Changing a minibinder against an OmpA family protein

The target is an OmpA family protein from Pseudomonadota.

Target sequence: MGKVFFEVGSSALPADATAAVNTAAEFLKGKSDAKLDLTGYTDKSGDVEKNLELAKERAKAVREALKAAGVPEDRINMKPPVSITGSGDNAEARRVELNPAS

Starting binder: SNEEIDELLEALAEAGAGTEAGRRARRIYEIRKLPRIIEIYMELAIESNFSEEDLRFARRKINEAIREIIRIIREAQ

All structures and outcomes here are a model's predictions, plausible but never checked by measurement.

How does p.Glu39Asn + p.Tyr41Phe + p.Ser51Thr compare with the starting binder, where Tyr41 in helix 2 rests on target Leu52 and Pro80, loop residue Ser51 grazes target Lys79, and Glu39 has no lasting contact? The mutant ranks higher and becomes the baseline. Phe41 adds target Pro81, while Asn39 and Thr51 make no lasting contact. Binder Glu43 gains a salt bridge to target Lys60, though those to target Glu49 and Glu53 disappear. Removing a hydroxyl may suit this nonpolar patch, but the changes are not separated here.

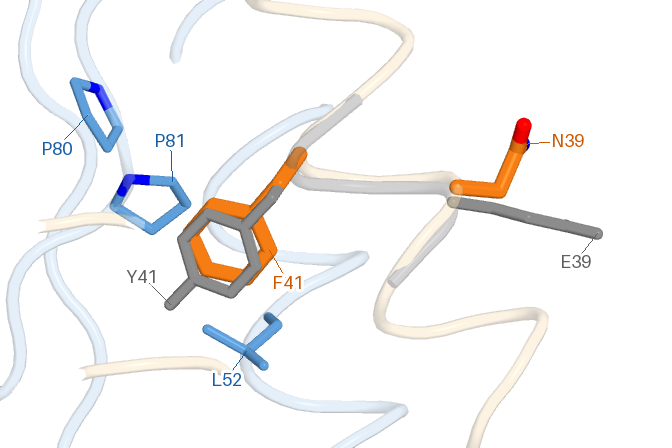
Binder p.Tyr41Phe and p.Glu39Asn with target Leu52, Pro80 and Pro81, showing old side chains in gray, new ones in orange and target residues in blue. The close-ups each come from a single predicted structure, whose polar contacts are dashed; the text counts only contacts that most of the models share.

What follows from p.Ile37Arg, where the helix 2 isoleucine lies against target Glu49 and Leu52? The mutant ranks far lower, and the model cannot place it reliably. Arginine could in principle pair with the glutamate, but probably fits poorly beside the leucine.

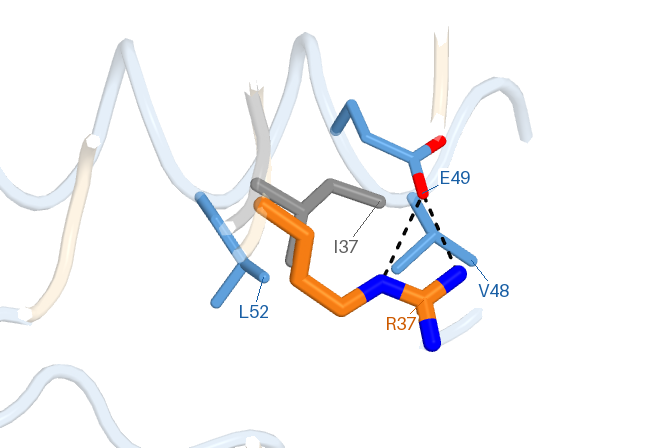
Binder p.Ile37Arg with target Val48, Glu49 and Leu52.

What does p.Phe57Leu do in helix 3, where the ring touches target Pro80 and Val82? It is superior by the score and joins the baseline. Leu57 only brushes Pro80, but binder Ala58 now meets that proline and binder Ser48 reaches target Asn77. The smaller side chain may let its neighbors settle closer.

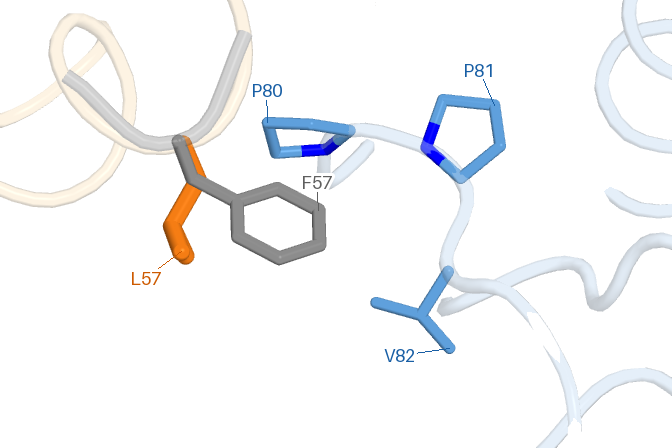
Binder p.Phe57Leu with target Pro80, Pro81 and Val82.

How does p.Arg36His fare, given that this helix 2 arginine leans on target Glu49 and forms a salt bridge with it? By the model, the mutant is less likely to bind. His36 keeps the contact, with a hydrogen bond in place of the salt bridge. Shorter and mostly uncharged, histidine is probably a poorer partner for the carboxylate.

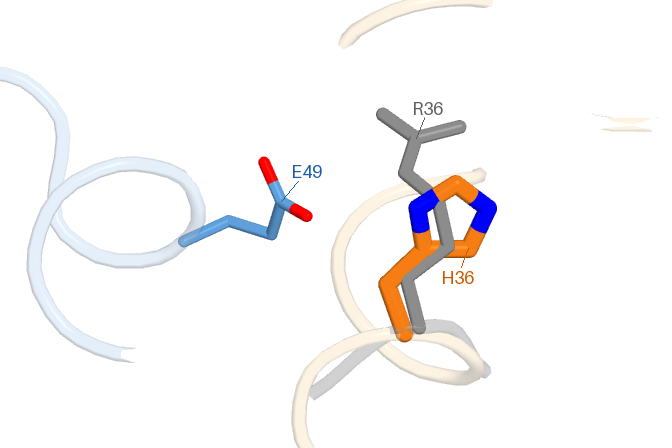
Binder p.Arg36His with target Glu49.

What about p.Leu44Ile + p.Phe50Tyr + p.Ala58Gly, where Leu44 in helix 2 sits against target Lys56, Met78 and Pro81, and the other two touch target Pro80? This combination ranks lower. Ile44 and Tyr50 keep the same partners, while Gly58 hardly reaches Pro80. Losing a methyl group and loosening helix 3 could explain the result, but no change is isolated.

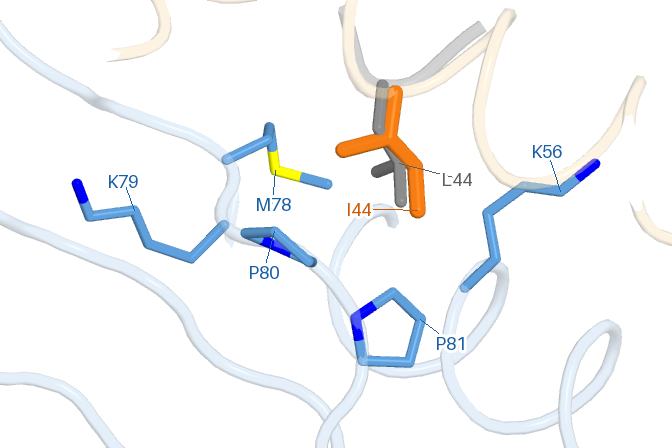
Binder p.Leu44Ile with target Lys56, Met78, Pro80 and Pro81.

Where does p.Ile37Val rank, as it shortens the side chain lying against target Glu49 and Leu52? It comes out about level, and the baseline keeps isoleucine. Val37 retains Glu49 but lets go of Leu52. A compact, branched, nonpolar residue appears to be enough here.

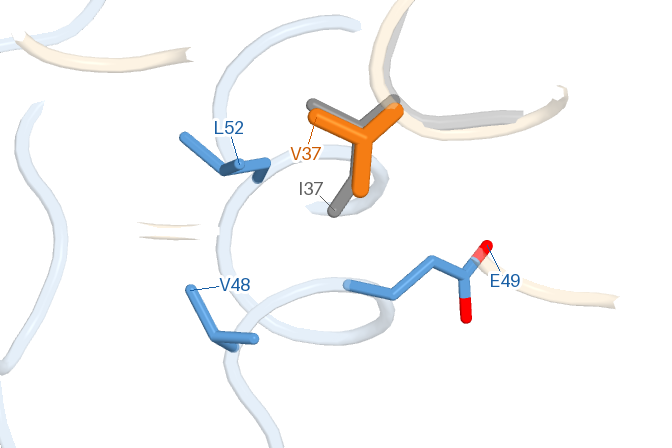
Binder p.Ile37Val with target Val48, Glu49 and Leu52.

What is the effect of p.Ser48Thr, where the loop serine touches target Asn77 and Met78 and hydrogen-bonds to the Met78 backbone? The mutant is far inferior by the score. Thr48 touches Met78 and Lys79, losing both Asn77 and the hydrogen bond. Its extra methyl group probably keeps the hydroxyl from lining up with the target strand.

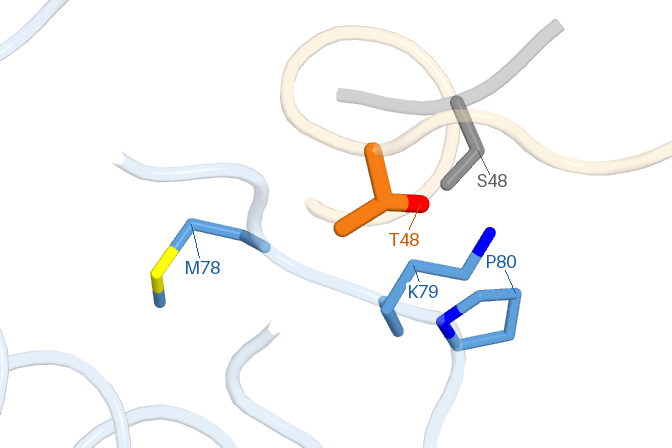
Binder p.Ser48Thr with target Met78, Lys79 and Pro80, the old binder overlaid on the new pose.

How does p.Phe41Ala + p.Glu47Ile + p.Phe50Tyr perform, when Phe41 covers target Leu52, Pro80 and Pro81, Glu47 in helix 2 pairs with target Arg63, and Phe50 meets Pro80? It ranks far lower, with no dependable placement on the target. Losing a central ring and a salt bridge could each matter, and their shares are unknown.

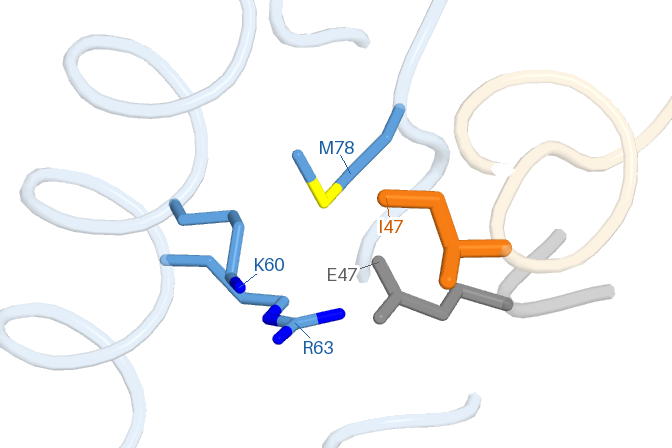
Binder p.Glu47Ile with target Lys60, Arg63 and Met78.

And p.Phe41Ile + p.Glu43Gly + p.Ala58Ile, which replaces that same ring, the helix 2 glutamate paired with target Lys56 and Lys60, and the alanine against target Pro80? The model finds binding much less likely and leaves the complex unresolved. Glycine cannot pair with the lysines, and either isoleucine might fit badly, but the causes cannot be told apart.

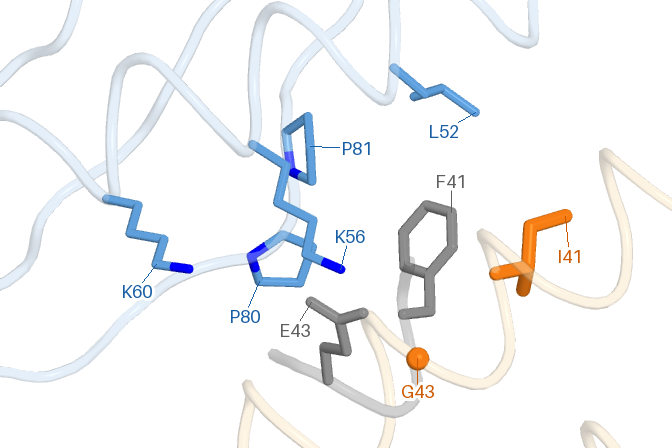
Binder p.Phe41Ile and p.Glu43Gly with target Leu52, Lys56, Lys60, Pro80 and Pro81.

What happens with p.Phe41Tyr alone, which returns the hydroxyl to the ring over target Leu52, Pro80 and Pro81? The mutant ranks lower. Tyr41 loses Pro81, and binder Ser48 and Ala58 lose target Asn77 and Pro80, although binder Tyr29 and Lys33 regain polar links to target Asp47 and Glu49. This isolates the preference for phenylalanine and suggests that the hydroxyl shifts how the binder sits.

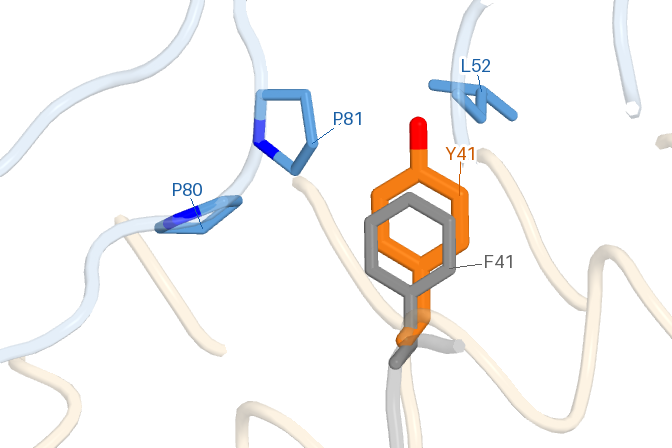
Binder p.Phe41Tyr with target Leu52, Pro80 and Pro81.

How does p.Leu44Val + p.Ala65Ile + p.Glu68Lys compare, when Leu44 meets target Lys56, Met78 and Pro81, and both helix 3 residues touch target Val48? By the score it is far inferior, and its position on the target is uncertain. Valine may leave a gap, isoleucine may crowd Val48, and lysine reverses a charge. Any of these could contribute.

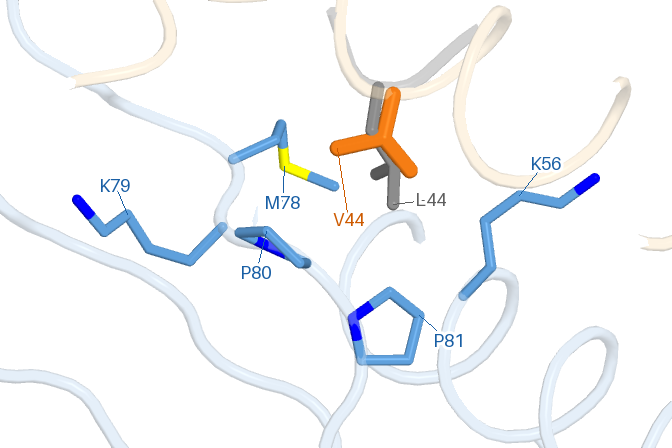
Binder p.Leu44Val with target Lys56, Met78, Pro80 and Pro81.

What comes of p.Asp54Glu, where the helix 3 aspartate rests on target Lys79 and Pro80 and forms a salt bridge with the lysine? The mutant ranks far lower. Glu54 keeps all those interactions, and the loss elsewhere, between binder Glu68 and target Val48, seems modest. The contacts do not explain so large a drop.

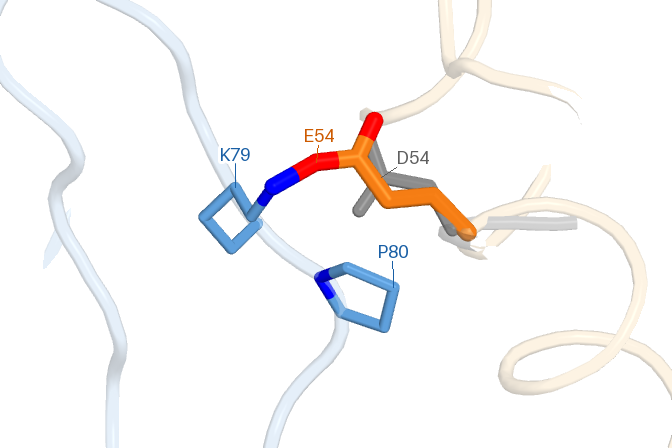
Binder p.Asp54Glu with target Lys79 and Pro80.

What does p.Ile37Tyr do at the site facing target Glu49 and Leu52? Binding becomes much less likely, by the model, which finds no trustworthy arrangement. Since valine is tolerated while arginine and tyrosine are not, the space probably excludes large side chains with polar ends.

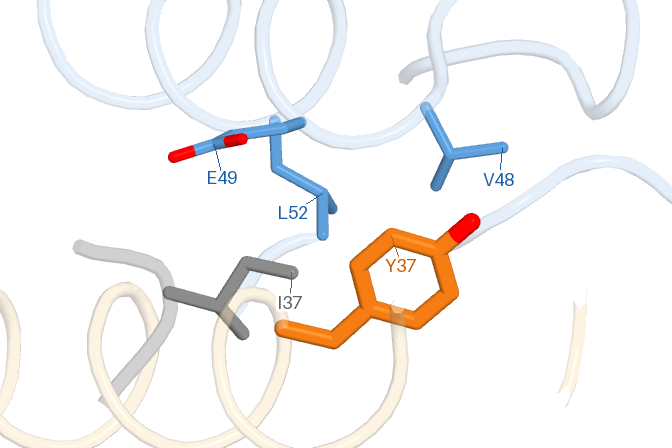
Binder p.Ile37Tyr with target Val48, Glu49 and Leu52.

Where does p.Phe41Arg land, replacing the ring against target Leu52, Pro80 and Pro81? It falls far below the baseline in rank and cannot be positioned with confidence. These nonpolar residues offer little to offset burying a charge, which would fit the milder penalty for tyrosine.

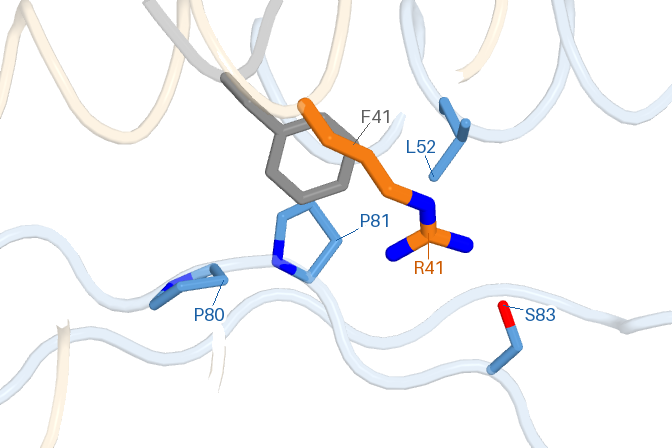
Binder p.Phe41Arg with target Leu52, Pro80, Pro81 and Ser83.

How does p.Ile40Tyr fare in helix 2, where isoleucine contacts target Leu52, Glu53 and Lys56? The score marks it as far inferior. Tyr40 trades Glu53 for Pro81, while binder Ile37, Phe41 and Glu43 lose their links to target Glu49, Pro80 and Lys60, respectively. The bulky ring probably displaces its neighbors along the helix.

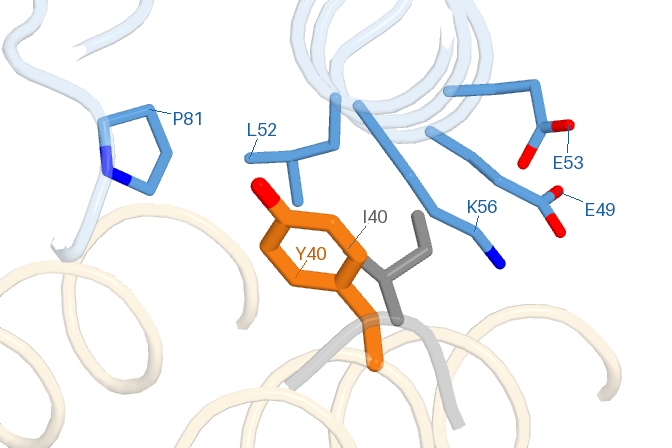
Binder p.Ile40Tyr with target Leu52, Glu53, Lys56 and Pro81.

What follows from p.Phe50Trp, where the loop's ring lies against target Pro80? The mutant ranks higher and becomes the baseline. Trp50 keeps Pro80 and adds a hydrogen bond to the backbone of target Met78, although binder Phe41 loses Pro80. The indole NH, a donor that phenylalanine lacks, probably helps fasten the loop to the strand.

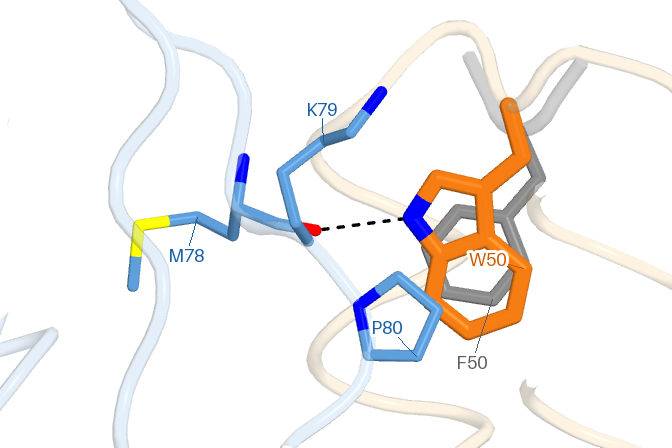
Binder p.Phe50Trp with target Met78, Lys79 and Pro80.

What is the effect of p.Glu68Gln, where the helix 3 glutamate touches target Val48? The model rates this mutant less likely to bind. Gln68 has no lasting contact, binder Lys61 leaves target Thr42 and Leu52, and Ala58 leaves Pro80, despite some gains elsewhere. Helix 3 seems to shift, though the contacts do not show why the charge matters.

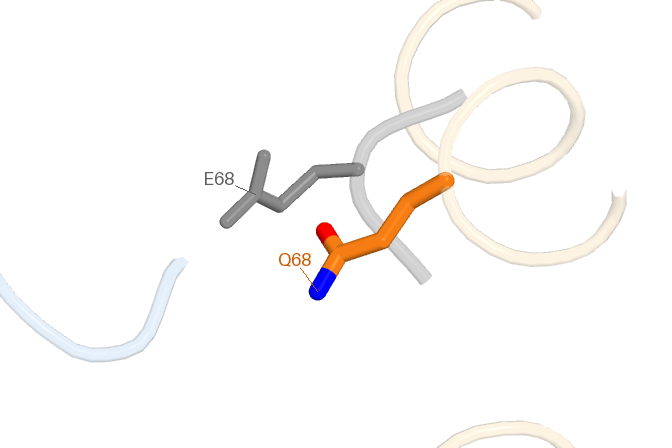
Binder p.Glu68Gln, with the old binder overlaid on the new pose and no target residue near enough to draw.

How does p.Arg36Gly + p.Trp50Phe + p.Leu57Phe compare, when Arg36 pairs with target Glu49, Trp50 engages target Met78 and Pro80, and Leu57 has no lasting contact? It ranks far lower. Gly36 scarcely meets Glu49, and both phenylalanines touch Pro80, but the hydrogen bond from position 50 is gone, as is the salt bridge from binder Glu47 to target Arg63. Undoing two favorable changes and removing the arginine plausibly all contribute.

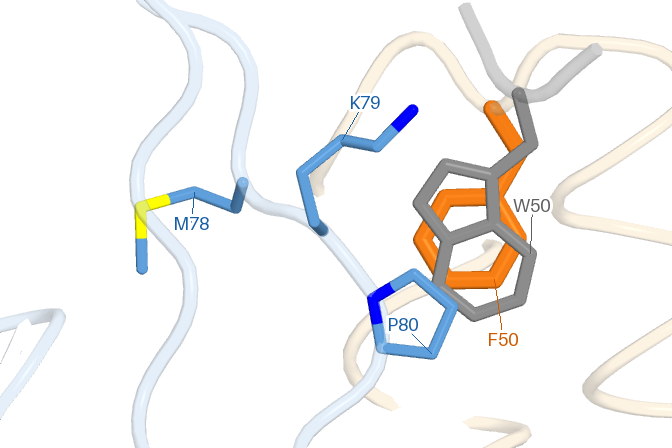
Binder p.Trp50Phe with target Met78, Lys79 and Pro80.

The best design overall carries p.Glu39Asn + p.Tyr41Phe + p.Phe50Trp + p.Ser51Thr + p.Phe57Leu. It ranks far higher than the starting binder, and its interface is predicted with confidence.

Final binder: SNEEIDELLEALAEAGAGTEAGRRARRIYEIRKLPRIINIFMELAIESNWTEEDLRLARRKINEAIREIIRIIREAQ

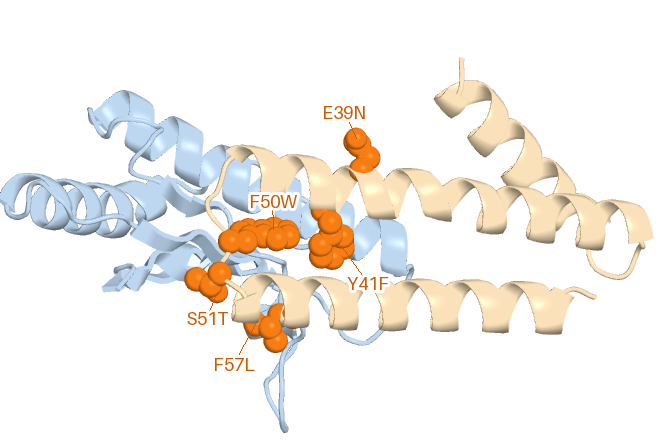
The final complex, with the target in pale blue, the binder in pale orange and side chains that differ from the start as orange spheres.

The predictions favor a closely fitted nonpolar center over target Leu52, Met78, Pro80 and Pro81. On the binder, that means isoleucine or valine at 37, isoleucine at 40, phenylalanine at 41 and probably leucine at 44. In the loop, they favor a small serine at 48 and tryptophan at 50, both hydrogen-bonded to the target's Met78 backbone. Helix 3 does better with leucine than phenylalanine at 57, and with glutamate than glutamine at 68.

Around that center, the favored design pairs binder Arg36 with target Glu49 and binder Asp54 with target Lys79. Binder Glu43 and Glu47 pair with target Lys56, Lys60 and Arg63, though neither is tested alone. The predictions argue against bulk at 37 and 40 and against a hydroxyl or positive charge at 41. They also warn against assuming that similar residues are interchangeable, since threonine at 48 and glutamate at 54 each rank far lower.